Biochemist: The target is interleukin-1 receptor-associated kinase-a from Plakobranchidae, possibly a single domain of it.

Target sequence: MYSLNKGKTMSSSQWGSLSSGSKTKAKDSIANKSLCEIDYSVTLALIRNMDCDNGWIELASKCQYIAQQIFRLKEMRYKPNGSPTDTLLWELGCEGYKVKDLYEKLKEIRRLREVEILEEYGNVSDF

Starting minibinder: QQKAEKILEAGKKWLKRRAEYVLKDFDPNSPTYQLLMDRLDEIANSSDYSPEFQKLAQNLKIKLEKKAEKAQQQ

In silico complex, binder last:
Amino acid sequence: MYSLNKGKTMSSSQWGSLSSGSKTKAKDSIANKSLCEIDYSVTLALIRNMDCDNGWIELASKCQYIAQQIFRLKEMRYKPNGSPTDTLLWELGCEGYKVKDLYEKLKEIRRLREVEILEEYGNVSDF
Amino acid sequence: QQKAEKILEAGKKWLKRRAEYVLKDFDPNSPTYQLLMDRLDEIANSSDYSPEFQKLAQNLKIKLEKKAEKAQQQ
């Protein structure tokens, strides 16, 4: 799809986010937060959902984890309080993933419940 | 090496968010407390982390253990 209006102005649908054009947004976009900075209640909701159905495997694969790395994460399930999802999110945060990056990956693997969790935490228009 | 510094900065933020959550409504029997304690132990005992980060994890671990002992004595 090419630019019909020469693209010199913002998208007409998002004029309400004019303040987000600055480096320092008015309330700091949740989408631009590091995964290391999200509220732990949000992390817990993701962990609860994705540990029990092994959703973290597909997420890890989408994040370019290879079989050896996925096997290593799987070993976390055998620890008394181990969580493959928690460990994956930690590692992605260490690699510089932001909330919006996780949002995109979850959409690609069709994890709509987890997408909704992030949308409620942040503003949908920020994604 | 440079990765170790990224891990230190990311880890500090991650631990801070968990500690805030655990301390707000402290319960040493909760899964969240136990998860945090396991992570602190891993950091404190691994030479892959900087001495500064190891010390931070050790100090927080000791503080939480003292809180847990106090809660169980009452």

Structural biologist: Every structure and binding outcome here is computed, not measured.

Biochemist: The first trial is K6R+A10N, in binder helix 1. K6 grazes target C94 and E95, and A10 rests against target C36 and C94. Does this compromise predicted binding relative to the start?

Structural biologist: No, it's a large predicted improvement, and this becomes the reference. R6 forms a salt bridge with E95 and hydrogen-bonds to its backbone. N10 keeps alanine's contacts and bonds to the C94 backbone. Elsewhere, binder Y49 gains a hydrogen bond to target W90. The added polar anchoring probably helps, though neither mutation can be credited alone.

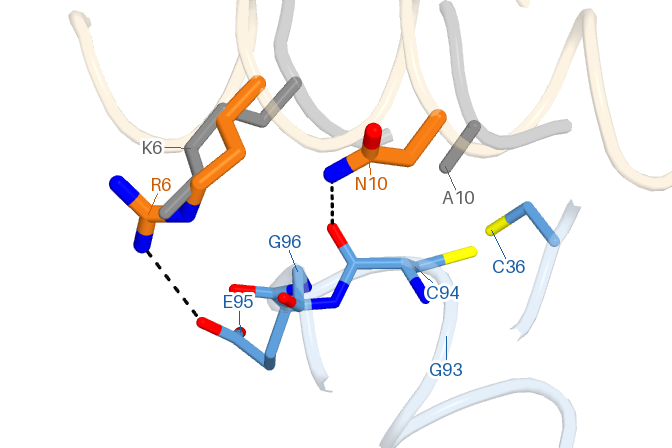
K6R+A10N near target C36, C94 and E95, with old side chains in gray, new ones in orange and target residues in blue. The close-ups each come from a single predicted structure, whose polar contacts are dashed; only those that persist from model to model count as bonds in the text.

Biochemist: I7, in helix 1, leans on target C94. If we swap in I7L, does the modelled binder hold on any differently?

Structural biologist: Yes, it loses hold in the model, so we keep isoleucine. Leucine still touches C94, while binder Q34 loses a distant hydrogen bond to target N81. Isoleucine's branching may fit better, but the local contacts don't explain the difference.

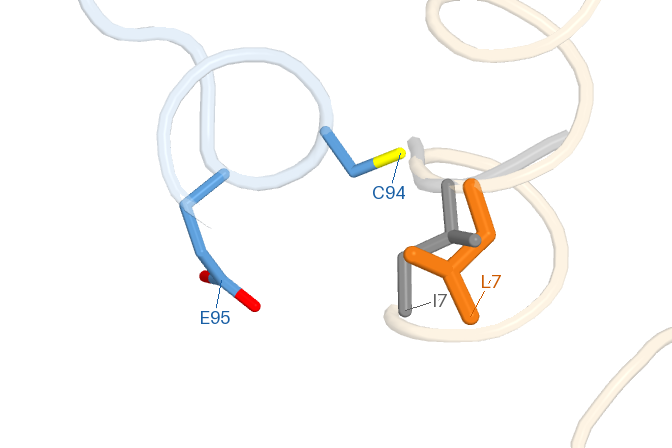
I7L beside target C94 and E95.

Biochemist: R17, also in helix 1, lies against target E37 and hydrogen-bonds to its backbone. Should R17N be considered a predicted downgrade?

Structural biologist: No, a predicted upgrade, and it joins the reference. N17 bonds to the backbone of target C36 and I38. A short amide seems to suit this loop's backbone better than a long, flexible arginine, even though binder K13 loses its salt bridge to E37.

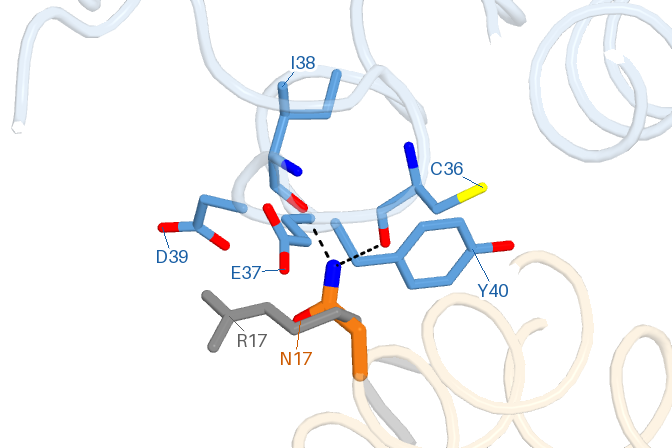
R17N beside target C36, E37 and I38.

Biochemist: Y49, in a binder loop, hydrogen-bonds to target W90. Tell me what Y49Q does to predicted affinity.

Structural biologist: It lowers predicted affinity sharply, so tyrosine stays. Glutamine finds no lasting contact, and binder W14 loses touch with target L89, though it gains a bond to the W90 backbone. Glutamine can hydrogen-bond too, but probably lacks the reach and rigidity to do so here.

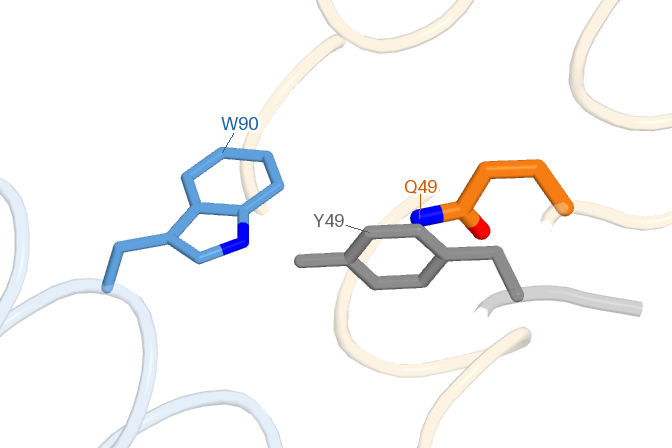
Y49Q near target W90.

Biochemist: Next is K3R+R18S, in helix 1. In the reference, K3 has no stable partner, while R18 touches target Y40 and pairs with target D86. Does this compromise modelled binding?

Structural biologist: No, the prediction improves, and both carry forward. R3 forms a salt bridge with target E95. S18 still touches Y40 but gives up D86. Binder W14 now reaches target Y40 and T43, and K13 regains its bridge to E37. Serine may leave room for the tryptophan to settle, but the mutations' contributions aren't separable.

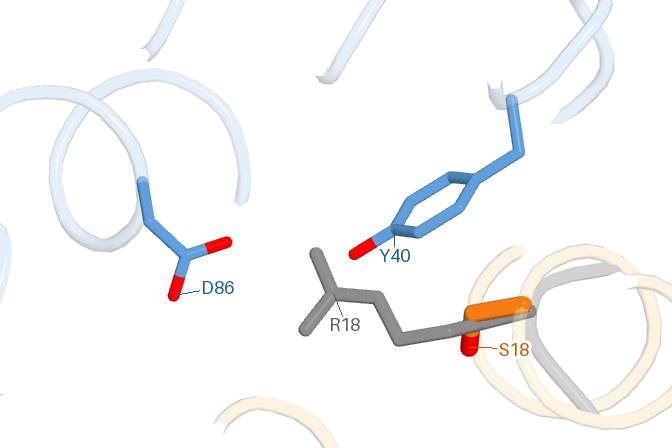
R18S beside target Y40 and D86.

Biochemist: W14, in helix 1, nestles among target C36, Y40, T43, L89 and W90. R39, in helix 2, pairs with target D86 and lies against W90. With W14Y+R39P, is the predicted hold any different?

Structural biologist: Yes, it's predicted to be far weaker, and both are dropped. The binder can't be placed reliably, so there are no new contacts to read. Tyrosine may underfill the tryptophan's site, while proline removes a charge and tends to disrupt helices. Either could be responsible.

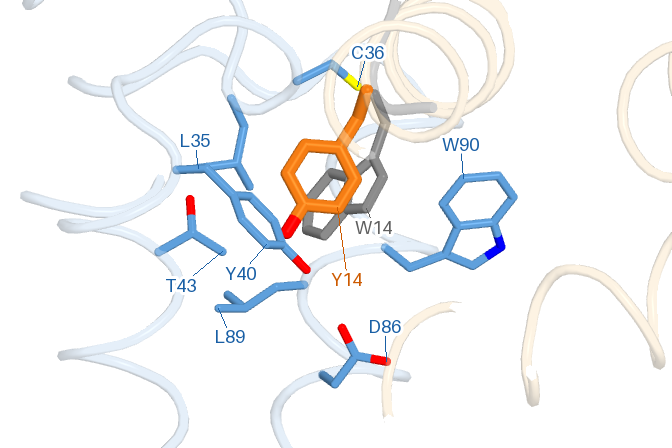
W14Y, overlaid on the earlier design's pose, among target C36, Y40, T43, L89 and W90.

Biochemist: L23, in helix 1, makes no persistent target contact, and Q34, in helix 2, just brushes target N81. Is L23E+Q34K a predicted downgrade?

Structural biologist: No, essentially a lateral move in the predictions, and the reference stands. E23 stays clear of the target, and K34 settles against N81. That modest contact seems to add little.

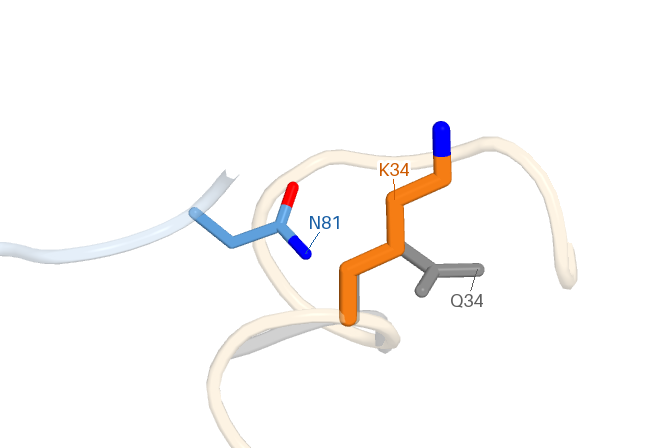
Q34K beside target N81.

Biochemist: Now Q34K+D38F, both in helix 2, where Q34 and D38 each only skim target N81. What happens to expected affinity?

Structural biologist: Expected affinity rises, making this the reference. K34 meets N81 again, while F38 spreads across target M76, K79, N81 and G82. Binder L35 also reaches target I47, E42 reaches K79, and R39 bonds to T87. The ring probably covers a surface that aspartate left open. Since Q34K brought no gain alongside L23E, D38F is the likelier contributor, though it isn't tested alone.

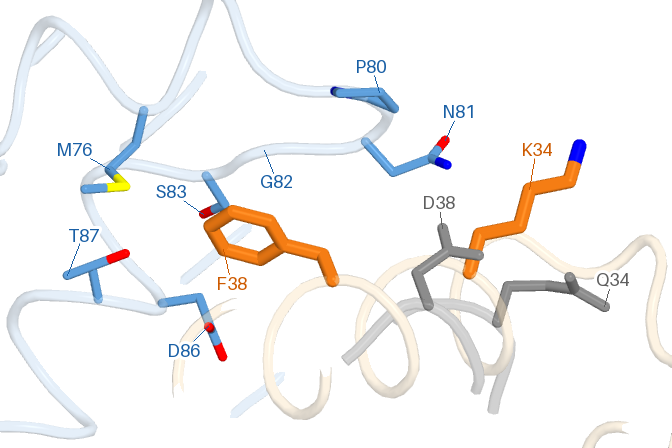
Q34K+D38F near target M76, N81 and G82.

Biochemist: At the start of helix 1, R3 pairs with target E95, while loop residue Y49 touches and hydrogen-bonds to target W90. Does R3E+Y49R compromise predicted binding?

Structural biologist: Yes, it compromises predicted binding, and neither is kept. E3 puts a negative charge beside E95, binder R6 loses its own bridge there, and R49 hardly reaches W90. Charge repulsion and the missing tyrosine could both contribute.

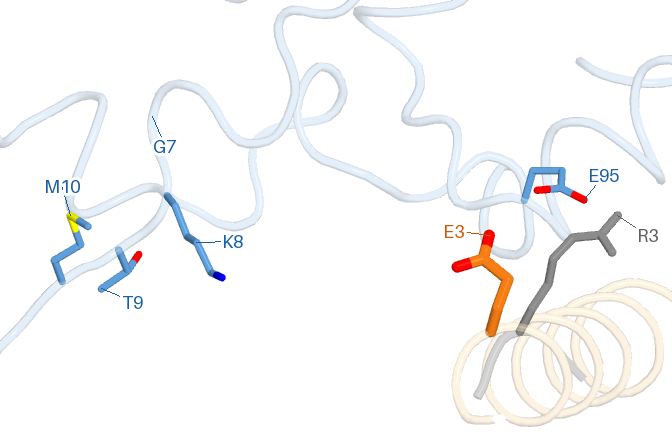
R3E near target E95 and the G7 to M10 stretch.

Biochemist: I43, in helix 2, sits against target W90. If we swap in I43Y, does the modelled grip change?

Structural biologist: Yes, it weakens greatly in the model, so isoleucine remains. Y43 touches W90 and hydrogen-bonds to it, but the binder repositions and its Y49 loses the bond to that residue. The bulkier ring probably crowds an arrangement that already fits.

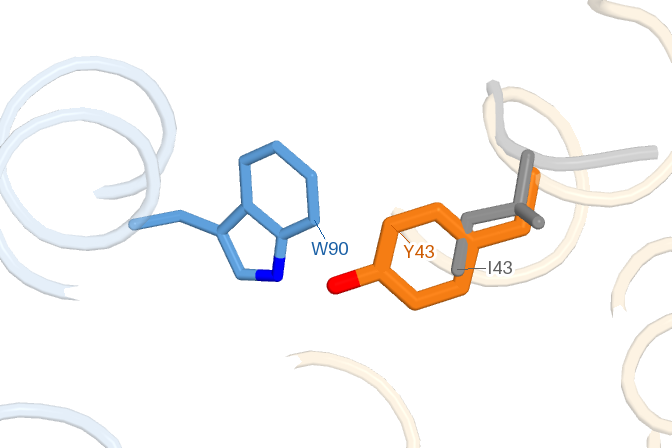
I43Y beside target W90, with the old binder overlaid on the new pose.

Biochemist: Back in helix 1, I7 contacts target C94, and K13 lies along target E37 in a salt bridge. Should I7L+K13R count as a predicted downgrade?

Structural biologist: Yes, a large predicted downgrade, and both are discarded. L7 touches C94 and E95, and R13 keeps the bridge and adds a bond to target S34. However, binder W14 trades target Y40 and T43 for L35 and G93, and binder Y21 loses target L44. Those rearrangements may outweigh the local gains. I7L already fares worse alone, so K13R's share is uncertain.

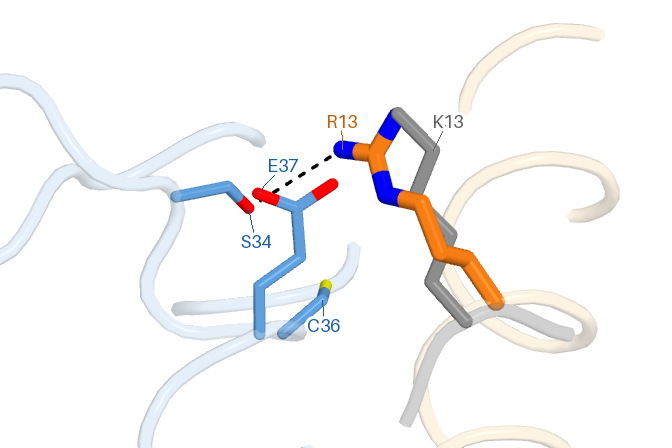
K13R beside target S34, C36 and E37.

Biochemist: R39 now pairs with target D86, bonds to T87 and lies against W90, which binder Y49 also touches and bonds to. What does R39H+Y49F do to computed affinity?

Structural biologist: Computed affinity falls steeply, and the reference is unchanged. H39 touches D86 and W90 and hydrogen-bonds to D86, but the salt bridge and T87 bond are gone. F49 has no lasting contact. Histidine is shorter and mostly neutral, and phenylalanine lacks the hydroxyl, so both substitutions plausibly cost something.

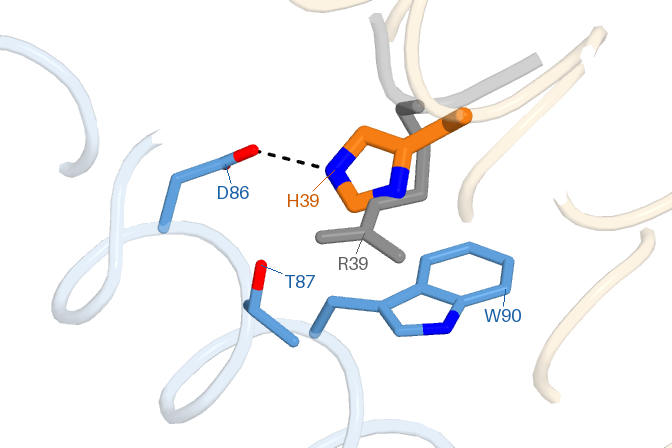
R39H near target D86, T87 and W90.

Biochemist: R6, in helix 1, holds target E95 by charge and a backbone bond. K34, in helix 2, rests on target N81. Does R6S+K34R compromise modelled binding?

Structural biologist: No, it roughly matches the reference in the predictions and isn't adopted. S6 only grazes target C94, while R34 keeps the N81 contact. Losing the bonds to E95 seems tolerable, perhaps because binder R3 still pairs with it.

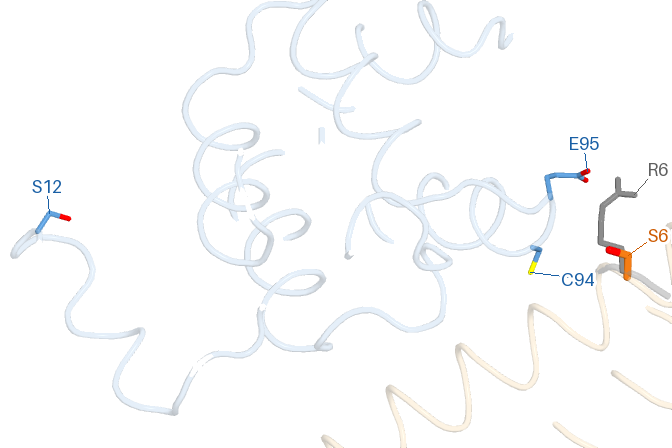
R6S near target S12, C94 and E95.

Biochemist: Take R39E+D48S. R39 engages target D86, T87 and W90, while D48, in a binder loop, has no regular partner. Is the predicted hold any different?

Structural biologist: Yes, the binder is predicted to lose much of its hold, and neither mutation stays. It moves, with E39 pairing with target K74 and S48 still making no stable contact. Binder L35 loses target I47, and Y49 no longer rests on W90. Repulsion from D86 is a plausible cause, though D48S may contribute.

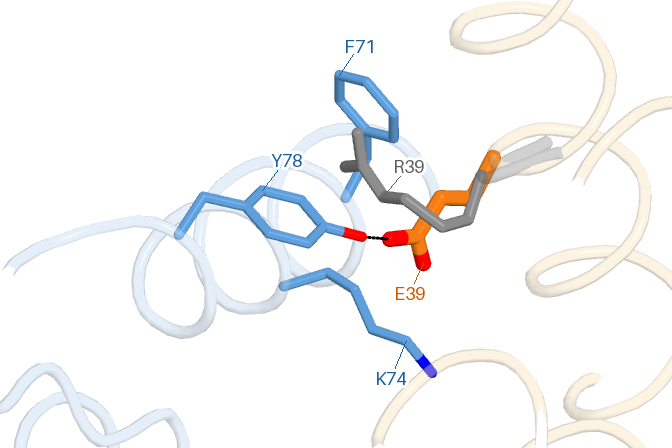
R39E near target F71, K74 and Y78, with the old binder overlaid on the new pose.

Biochemist: And R39A alone, at that same helix 2 position facing target D86, T87 and W90? Is it a predicted downgrade?

Structural biologist: Yes, a severe one by prediction, so arginine stays. Alanine touches W90 but makes neither polar link. Binder W14, L15 and L35 also lose target Y40, W90 and I47, respectively. This isolates position 39 and suggests that arginine's reach and charge help seat both helices, consistent with the histidine, glutamate and proline variants.

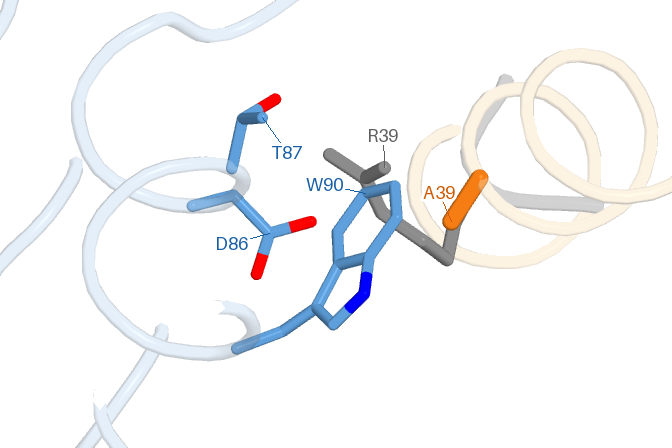
R39A near target D86, T87 and W90.

Biochemist: R6 has its salt bridge and backbone bond to target E95. Tell me what R6Y does to predicted affinity.

Structural biologist: It leaves predicted affinity about the same, and we keep the reference. Y6 lies against target E95 and G96 without either bond. Together with the serine variant, this suggests position 6 is permissive in this design.

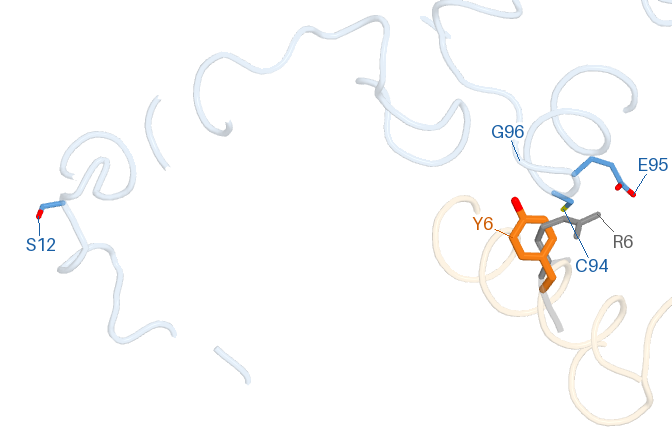
R6Y near target C94, E95 and G96.

Biochemist: Which design is best overall?

Structural biologist: The reference carrying K3R+K6R+A10N+R17N+R18S+Q34K+D38F. It's predicted to bind far better than the start, with a confidently modelled interface.

Final sequence: QQRAERILENGKKWLKNSAEYVLKDFDPNSPTYKLLMFRLDEIANSSDYSPEFQKLAQNLKIKLEKKAEKAQQQ

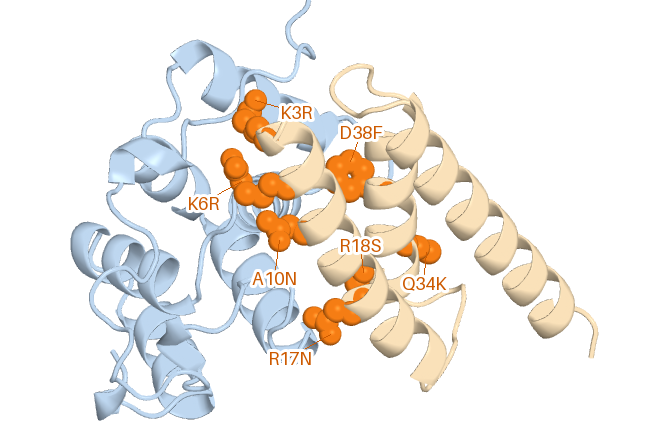
The final complex, with the target in pale blue, the binder in pale orange and side chains that differ from the start as orange spheres.

Biochemist: So what does this target want from a binder?

Structural biologist: The predictions favor a close fit around target W90, supplied by binder W14, L15, R39, I43, Y49 and F53. The clearest preferences are a long, positive arginine at 39 for target D86 and T87, a compact hydrophobic residue at 43, and tyrosine at 49 to hydrogen-bond to W90. W14 looks central too, although it's never changed alone.

Along helix 1, they favor isoleucine at 7 against target C94 and a short amide at 17 for the target's C36 and I38 backbone. Asparagine at 10, serine at 18 and a positive charge near target E95 also belong to improved designs, each introduced as part of a pair. On helix 2, they favor an aromatic ring at 38 over the target's M76 to G82 stretch. Binder positions 6 and 34 appear more tolerant.

The predictions argue against acidic residues facing target D86 or E95, extra bulk at binder position 43, leucine at 7, and replacing binder R39 or Y49. A new hydrogen bond offers little predicted benefit when it comes with disturbed contacts around the target's Y40 and W90.